User: This nanobody is modelled against bacterial peptide deformylase, with residues numbered sequentially along each chain.

Target: MGLLEIKKYPNPILREKCSSVKEITEEIKKLIKNMFETMYANDGVGLAAPQVGIKKRVIVVDVGQMPIALVNPKILKKKRKTWSMTEGCLSLPEIAVEVKRPQEVEIEGLDKYGKKVNMKVSGFLSRSLQHEIDHLDGILIIDKVGFLKKRRLIKQLMKITS

Starting nanobody: QVQLVESGGGLVQAGGSLRLSCAASGYGISFFTMGWYRQAPGKERELVAGIKRYDGSTYYADSVKGRFTISRDNAKNTVYLQMNSLKPEDTAVYYCAARMTGSVVVDYWGQGTQVTVSS

Predicted complex (target, then binder):
Amino acid sequence: MGLLEIKKYPNPILREKCSSVKEITEEIKKLIKNMFETMYANDGVGLAAPQVGIKKRVIVVDVGQMPIALVNPKILKKKRKTWSMTEGCLSLPEIAVEVKRPQEVEIEGLDKYGKKVNMKVSGFLSRSLQHEIDHLDGILIIDKVGFLKKRRLIKQLMKITS
Amino acid sequence: QVQLVESGGGLVQAGGSLRLSCAASGYGISFFTMGWYRQAPGKERELVAGIKRYDGSTYYADSVKGRFTISRDNAKNTVYLQMNSLKPEDTAVYYCAARMTGSVVVDYWGQGTQVTVSS
């Protein structure tokens, strides 16, 4: 199995709250592998399982240092200092939005082998991990802007994806 | 923060060759899809060539296919554009770009280097 289909807005799976993974099965390991391949083929830096039609709490990120896969990721702490960066999304074609987020977060989860990991992250990695974790709760970057801008972005998206 | 510095531009006769260099600092070029763009007077900036970050695959504008070659040297943190069989239509300012897309969107640009092809 290789490349997965990326689900585009307004596909309802993008708004669902994903289920925790109870066990790292061979199916989950294969999902992680295919998510990386799909992410790379689309020149992306992150991908969450609902974006490929799977309602599981699995994310992958590679911002150019090393690939990271997390299962059941959870943000434990957010530092007070925030910054704004431009974000896009493979499920929201041609949308780029300036988003304010904590610079530093502490994240826990499981690696692809089921081992518990805890990491304190900043920079591009922190940004991408926070973005992908939002997907697991049905939160999209269009939710991160004011009401009027969100309406404009949705109108723009419906022209592209309809 | 990434800084990109282009060099190697100049005046050349039609049919000649030039090699442009783009030296990067701040982050490794492997973090980005690297590209060359050009802008002729009175025209919009257009893609010339790119090299994808994850697999190093290359792509080219139709107008330069077979004449231009993009390459990278990760150890020197430098991207190159070899330009052969130059035409007056290739006259432009050439810009190096480092781009990341997806959950993080960044565009870093160099200052540009002038290429002038005389007939």

How does it sit?

Advisor: All structures and binding effects here are computed, not measured. The nanobody's CDR3 runs along target Thr86 to Gly88, making backbone hydrogen bonds, and reaches Val45 and the helix bearing Phe124 and Ser128. CDR1 touches target Phe124 and the Val63 to Gln65 loop, while CDR2 meets Tyr40, Gly44 and Asp62.

User: Taking mutations in the nanobody, what does Val105 to Glu in CDR3 do?

Advisor: It is predicted to destabilize the complex greatly. Val105 pairs its backbone with target Thr86 and rests against Thr86 and Glu87, whereas the variant has no reliable pose. Glutamate may be repelled by Glu87, and it suits an extended backbone less well than valine.

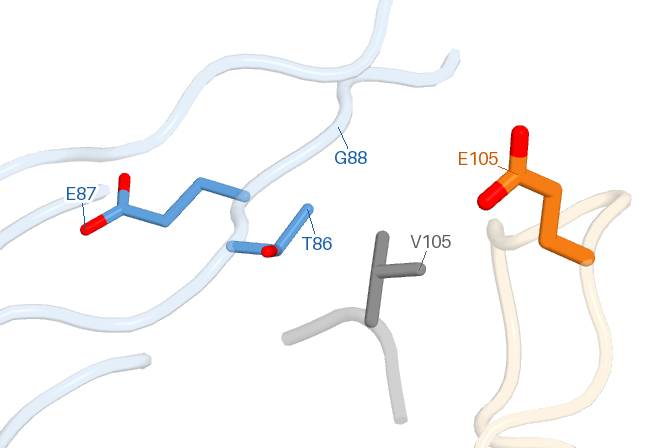
Val105 to Glu, overlaid on the parent pose near target Thr86 and Glu87, with the old side chain gray, the new orange and target residues blue. Only one of the repeated predictions is pictured each time, with dashes for its possible hydrogen bonds; only those that persist from model to model count as bonds in the text.

User: And Phe31 to Tyr in CDR1?

Advisor: This is predicted to stabilize the complex. Tyrosine keeps the contacts with target Val63, Gly64 and Gln65, and adds a touch on Phe124 and a hydrogen bond to Gln65, which plausibly explain the gain. This becomes the parent sequence.

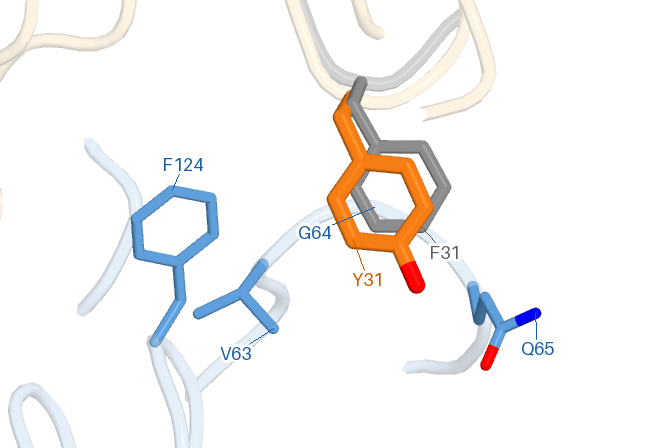
Phe31 to Tyr beside target Val63, Gln65 and Phe124.

User: What about Tyr31 to Leu with Val104 to Gly?

Advisor: The pair is predicted to destabilize the complex severely, leaving no trustworthy pose. Leucine cannot make the hydroxyl's hydrogen bond, and glycine removes a CDR3 side chain nestled among target Val45, Phe124, Arg127 and Ser128. Emptying that site could be costly, but the two effects cannot be separated.

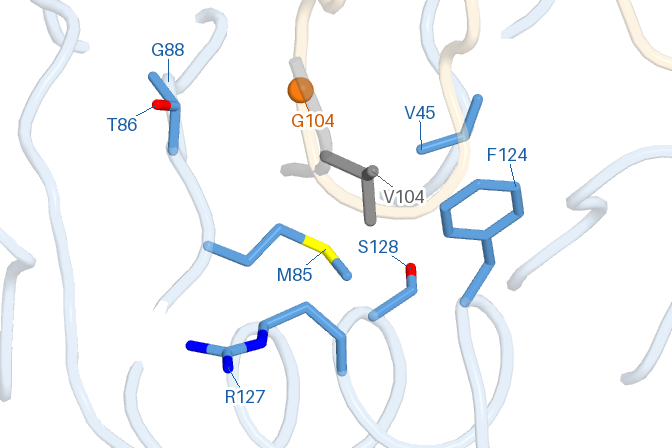
Val104 to Gly, overlaid on the parent pose near target Val45, Phe124 and Arg127.

User: Met100 to Trp and Ser103 to His, both in CDR3?

Advisor: Strong destabilization is predicted, again without a dependable pose. In the parent sequence, Met100 lies against target Val45 and Phe124, while Ser103 hydrogen-bonds to Ser128 and Glu132. Either new ring may be too bulky.

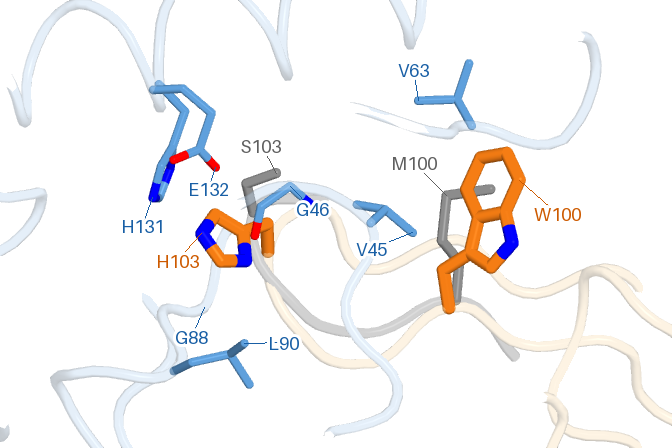
Ser103 to His and Met100 to Trp near target Val45, His131 and Glu132.

User: How does Tyr54 to Met in CDR2 fare with Gly102 to Gln in CDR3?

Advisor: The variant is predicted to destabilize the complex. Methionine still touches target Tyr40. Gln102 reaches Cys89 and Leu90, but its backbone bonds to Val45 instead of Gly88, which now pairs with nanobody Ser103. Nanobody Thr101 loses its bond to target Asp43, suggesting that CDR3 shifts unfavorably.

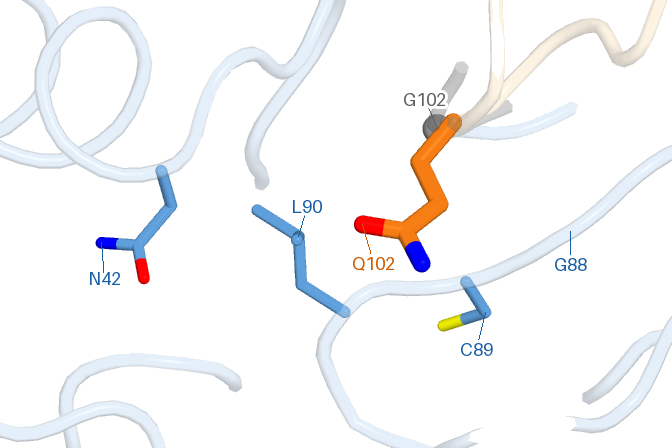
Gly102 to Gln beside target Gly88, Cys89 and Leu90.

User: Tyr27 to Leu in CDR1, with Ser103 to Ala?

Advisor: Together they are predicted to destabilize the complex sharply. Leu27 loses the ring's contact with target Phe124. Ala103 stays against Ser128 and His131, but without a hydroxyl it gives up the bonds to Ser128 and Glu132. Either loss could matter.

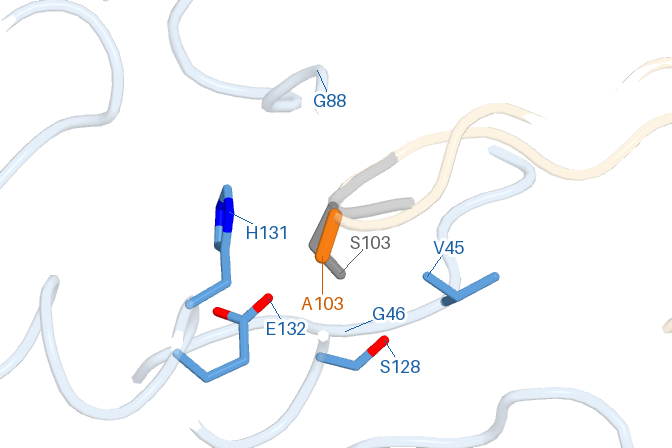
Ser103 to Ala beside target Ser128, His131 and Glu132.

User: What happens with Tyr31 to Ala and, in CDR3, Asp107 to Asn?

Advisor: The prediction is a more stable complex, and both mutations enter the parent sequence. Ala31 only grazes target Val63 and Gly64, giving up the Gln65 bond, but nanobody Tyr27 gains a hydrogen bond to the Val63 backbone. Perhaps alanine makes room for it. Position 107 has no lasting target contact before or after, so contacts cannot explain any contribution from it.

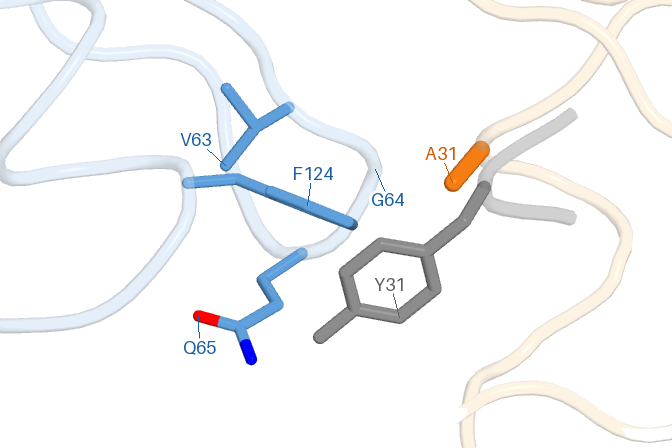
Tyr31 to Ala near target Val63, Gly64 and Gln65.

User: And Ser30 to Arg in CDR1, with Tyr54 to Trp?

Advisor: These are predicted to stabilize the complex, and both are carried forward. Where Ser30 just brushes target Gly64, arginine rests on it and forms a salt bridge with Asp62. Trp54 keeps Tyr40, adds Asp62 and hydrogen-bonds to the Gly44 backbone. Nanobody Arg53 trades its bond to the Asp62 backbone for a salt bridge and backbone bond with Asp43. Each aspartate now has a positive partner, a plausible benefit that neither mutation can claim alone.

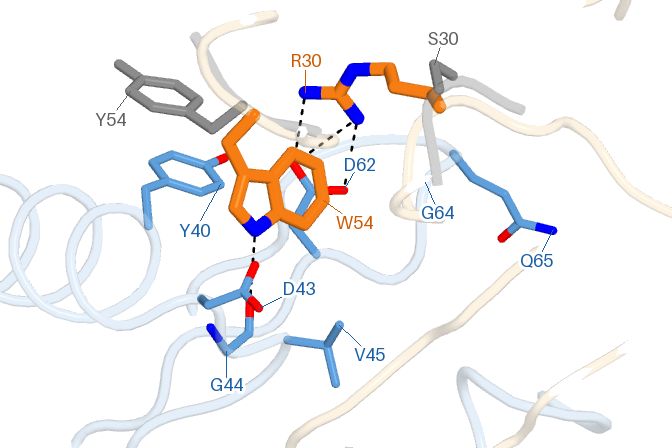
Tyr54 to Trp and Ser30 to Arg among target Tyr40, Gly44 and Asp62.

User: Tyr27 to Phe with Gly102 to Ile?

Advisor: A large loss of stability is predicted. Phe27 keeps target Phe124 but lacks the hydroxyl to bond with Val63. Ile102 keeps the Gly88 bond and adds Asp43, Cys89 and Leu90. However, the nanobody's Arg53 salt bridge, Ser103 bond to Ser128 and Met100 contact with Phe124 disappear, so the new contacts seem to displace better ones.

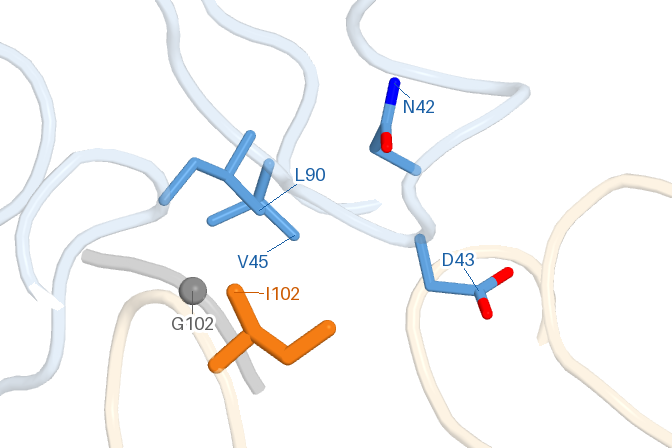
Gly102 to Ile near target Asp43, Val45 and Leu90.

User: What about Arg30 to Ser with Ser103 to Met?

Advisor: This combination is predicted to destabilize the complex substantially. Ser30 bonds to the target's Gly64 backbone but forfeits the Asp62 salt bridge. Met103 gains contact with Val45 and a backbone bond to Gly88, yet loses the Ser128 bond, and nanobody Val104 leaves Arg127. Extra packing apparently does not repay the polar losses.

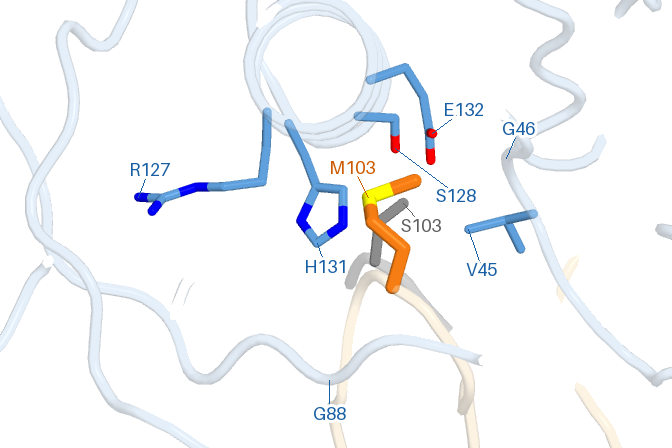
Ser103 to Met among target Val45, Ser128 and His131.

User: Gly102 to Asn on its own?

Advisor: It is predicted to destabilize the complex. Asparagine retains the bond to target Gly88, touches Gly44 and Leu90, and adds hydrogen bonds to the Val45 and Gly46 backbones. These gains do not explain the result. Glycine may allow a fit or backbone shape that larger residues strain.

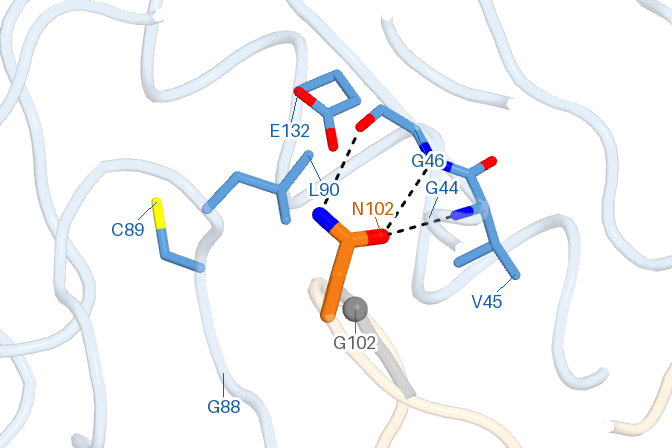
Gly102 to Asn beside target Val45, Gly46 and Gly88.

User: How about Trp54 to Tyr with Met100 to Val?

Advisor: The complex is predicted to become much less stable. Tyr54 still touches target Tyr40 and Asp62, but bonds to the backbone of Asp62 rather than Gly44, and nanobody Arg53 abandons Asp43. The shorter Val100 keeps Val45 but no longer reaches Phe124. Both changes may contribute.

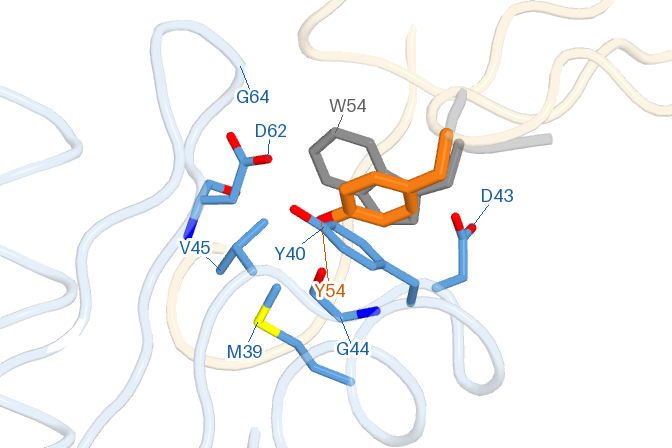
Trp54 to Tyr near target Tyr40, Gly44 and Asp62.

User: Tyr27 to Leu with Tyr108 to Val in CDR3?

Advisor: These are predicted to destabilize the complex. Leu27 loses the bond to target Val63 and scarcely reaches Phe124, while Val108 loses the tyrosine's faint contact with Phe124. That target ring probably ends up less well covered.

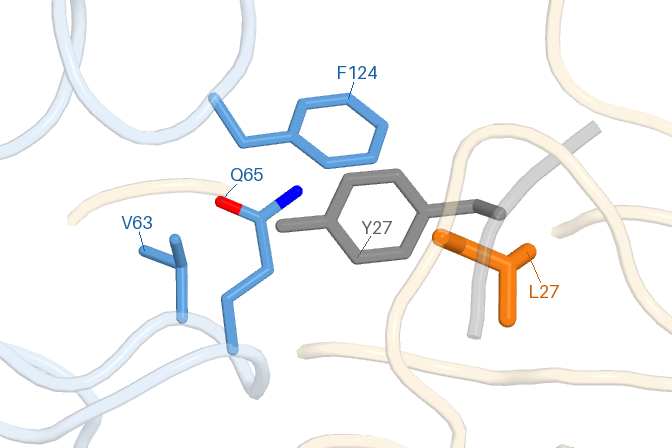
Tyr27 to Leu near target Val63 and Phe124.

User: And Tyr27 to Leu with Trp54 to Lys?

Advisor: Here the predicted destabilization is large. Leu27 holds neither target Val63 nor Phe124. Lys54 keeps only Tyr40, forming no salt bridge with the nearby aspartates, and nanobody Arg53 again leaves Asp43. Tryptophan may help position that arginine.

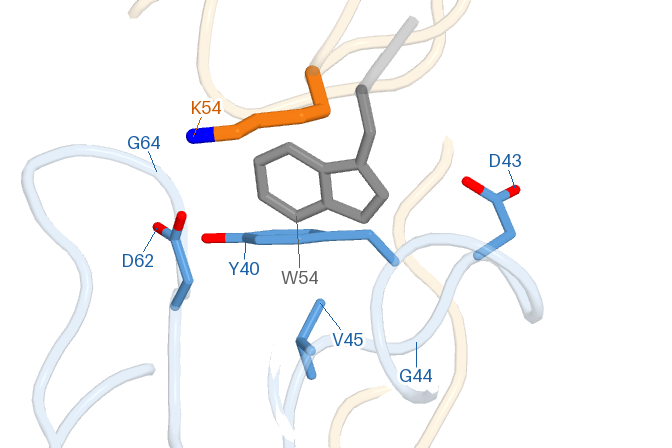
Trp54 to Lys near target Tyr40, Asp43 and Asp62.

User: Phe32 to His in CDR1, with Val105 to Ser?

Advisor: They are predicted to destabilize the complex heavily, and no convincing pose emerges. Phe32 only skims target Phe124, whereas Val105 lies along Thr86 and Glu87. Serine is uncharged, so if position 105 is responsible, losing valine's branched, nonpolar shape may matter even without repulsion.

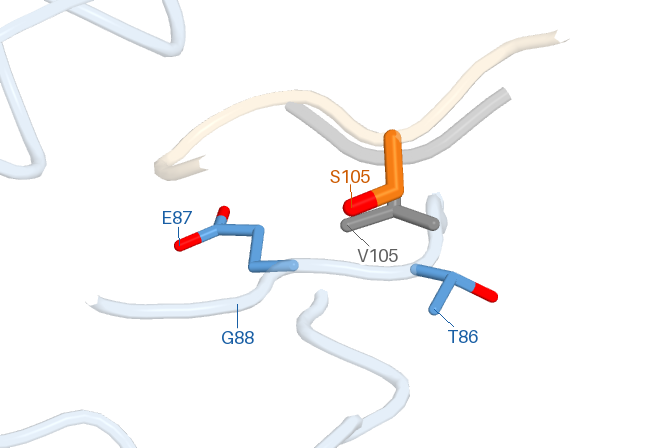
Val105 to Ser beside target Thr86 and Glu87.

User: What does Trp54 to Asn do with Gly102 to Gln?

Advisor: The pair is predicted to destabilize the complex considerably. Asn54 bonds to the target's Tyr40 backbone and touches Asp43, but loses Gly44 and Asp62. Gln102 touches Leu90 and loses the Gly88 bond. Nanobody Thr33 gains a bond to Asp43, which apparently cannot offset these losses and that of the Arg53 salt bridge.

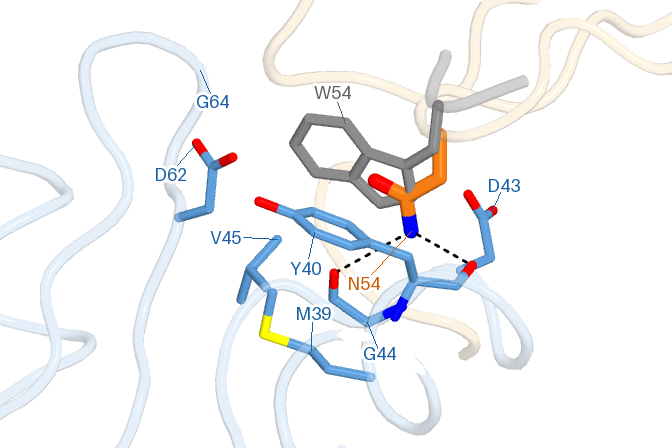
Trp54 to Asn near target Tyr40, Asp43 and Gly44.

User: Tyr27 to Arg with Val105 to Asp?

Advisor: A far less stable complex is predicted, with no credible pose. Arginine replaces the ring that links target Val63 and Phe124 with a flexible, charged chain. Aspartate, like glutamate, removes valine's shape and would put negative charge near Glu87. Either could unseat the nanobody.

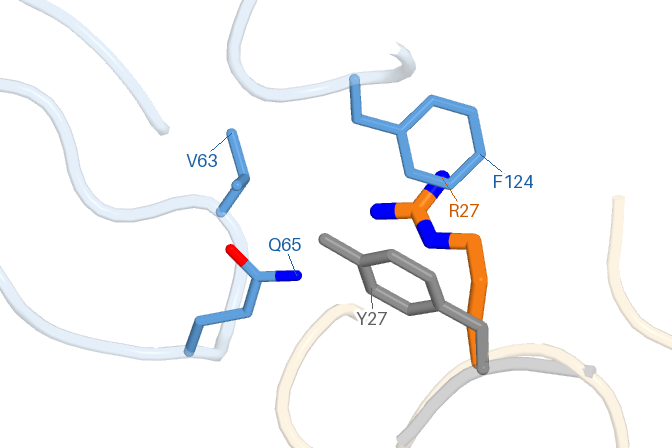
Tyr27 to Arg, overlaid on the parent pose near target Val63 and Phe124.

User: Which design is best overall?

Advisor: The one carrying Ser30 to Arg, Phe31 to Ala, Tyr54 to Trp and Asp107 to Asn. It is predicted to form a much more stable complex than the starting design, with a confidently modelled interface.

Its sequence: QVQLVESGGGLVQAGGSLRLSCAASGYGIRAFTMGWYRQAPGKERELVAGIKRWDGSTYYADSVKGRFTISRDNAKNTVYLQMNSLKPEDTAVYYCAARMTGSVVVNYWGQGTQVTVSS

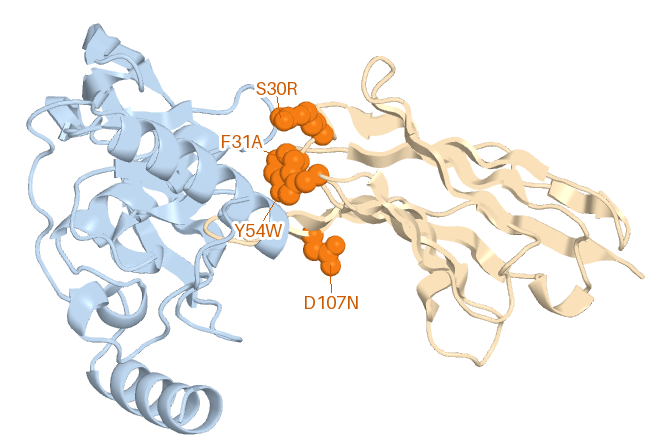
The whole final complex, with the target pale blue, the nanobody pale orange and side chains that differ from the start as orange spheres.

User: What does this target want from a binder?

Advisor: The predictions favor a closely fitting CDR3: glycine at 102 against target Gly88, a small hydroxyl at 103 for Ser128, and valine at 105 along Thr86 and Glu87. Nonpolar Met100, Val104 and Val106 gather around target Phe124.

In the other loops, they favor Tyr27, with its ring on target Phe124 and a bond to Val63, and leave room for alanine at 31. Arginines at 30 and 53 complement target Asp62 and Asp43, while the broad ring of Trp54 spans Tyr40 and Asp62.

They disfavor larger residues at 102 or 103, acidic or small polar residues at 105, and replacing Tyr27, Met100, Val104 or Trp54. Only 102 and 105 among these have support from single mutations, so the rest is less certain. Added contacts alone are a poor guide to predicted stability here.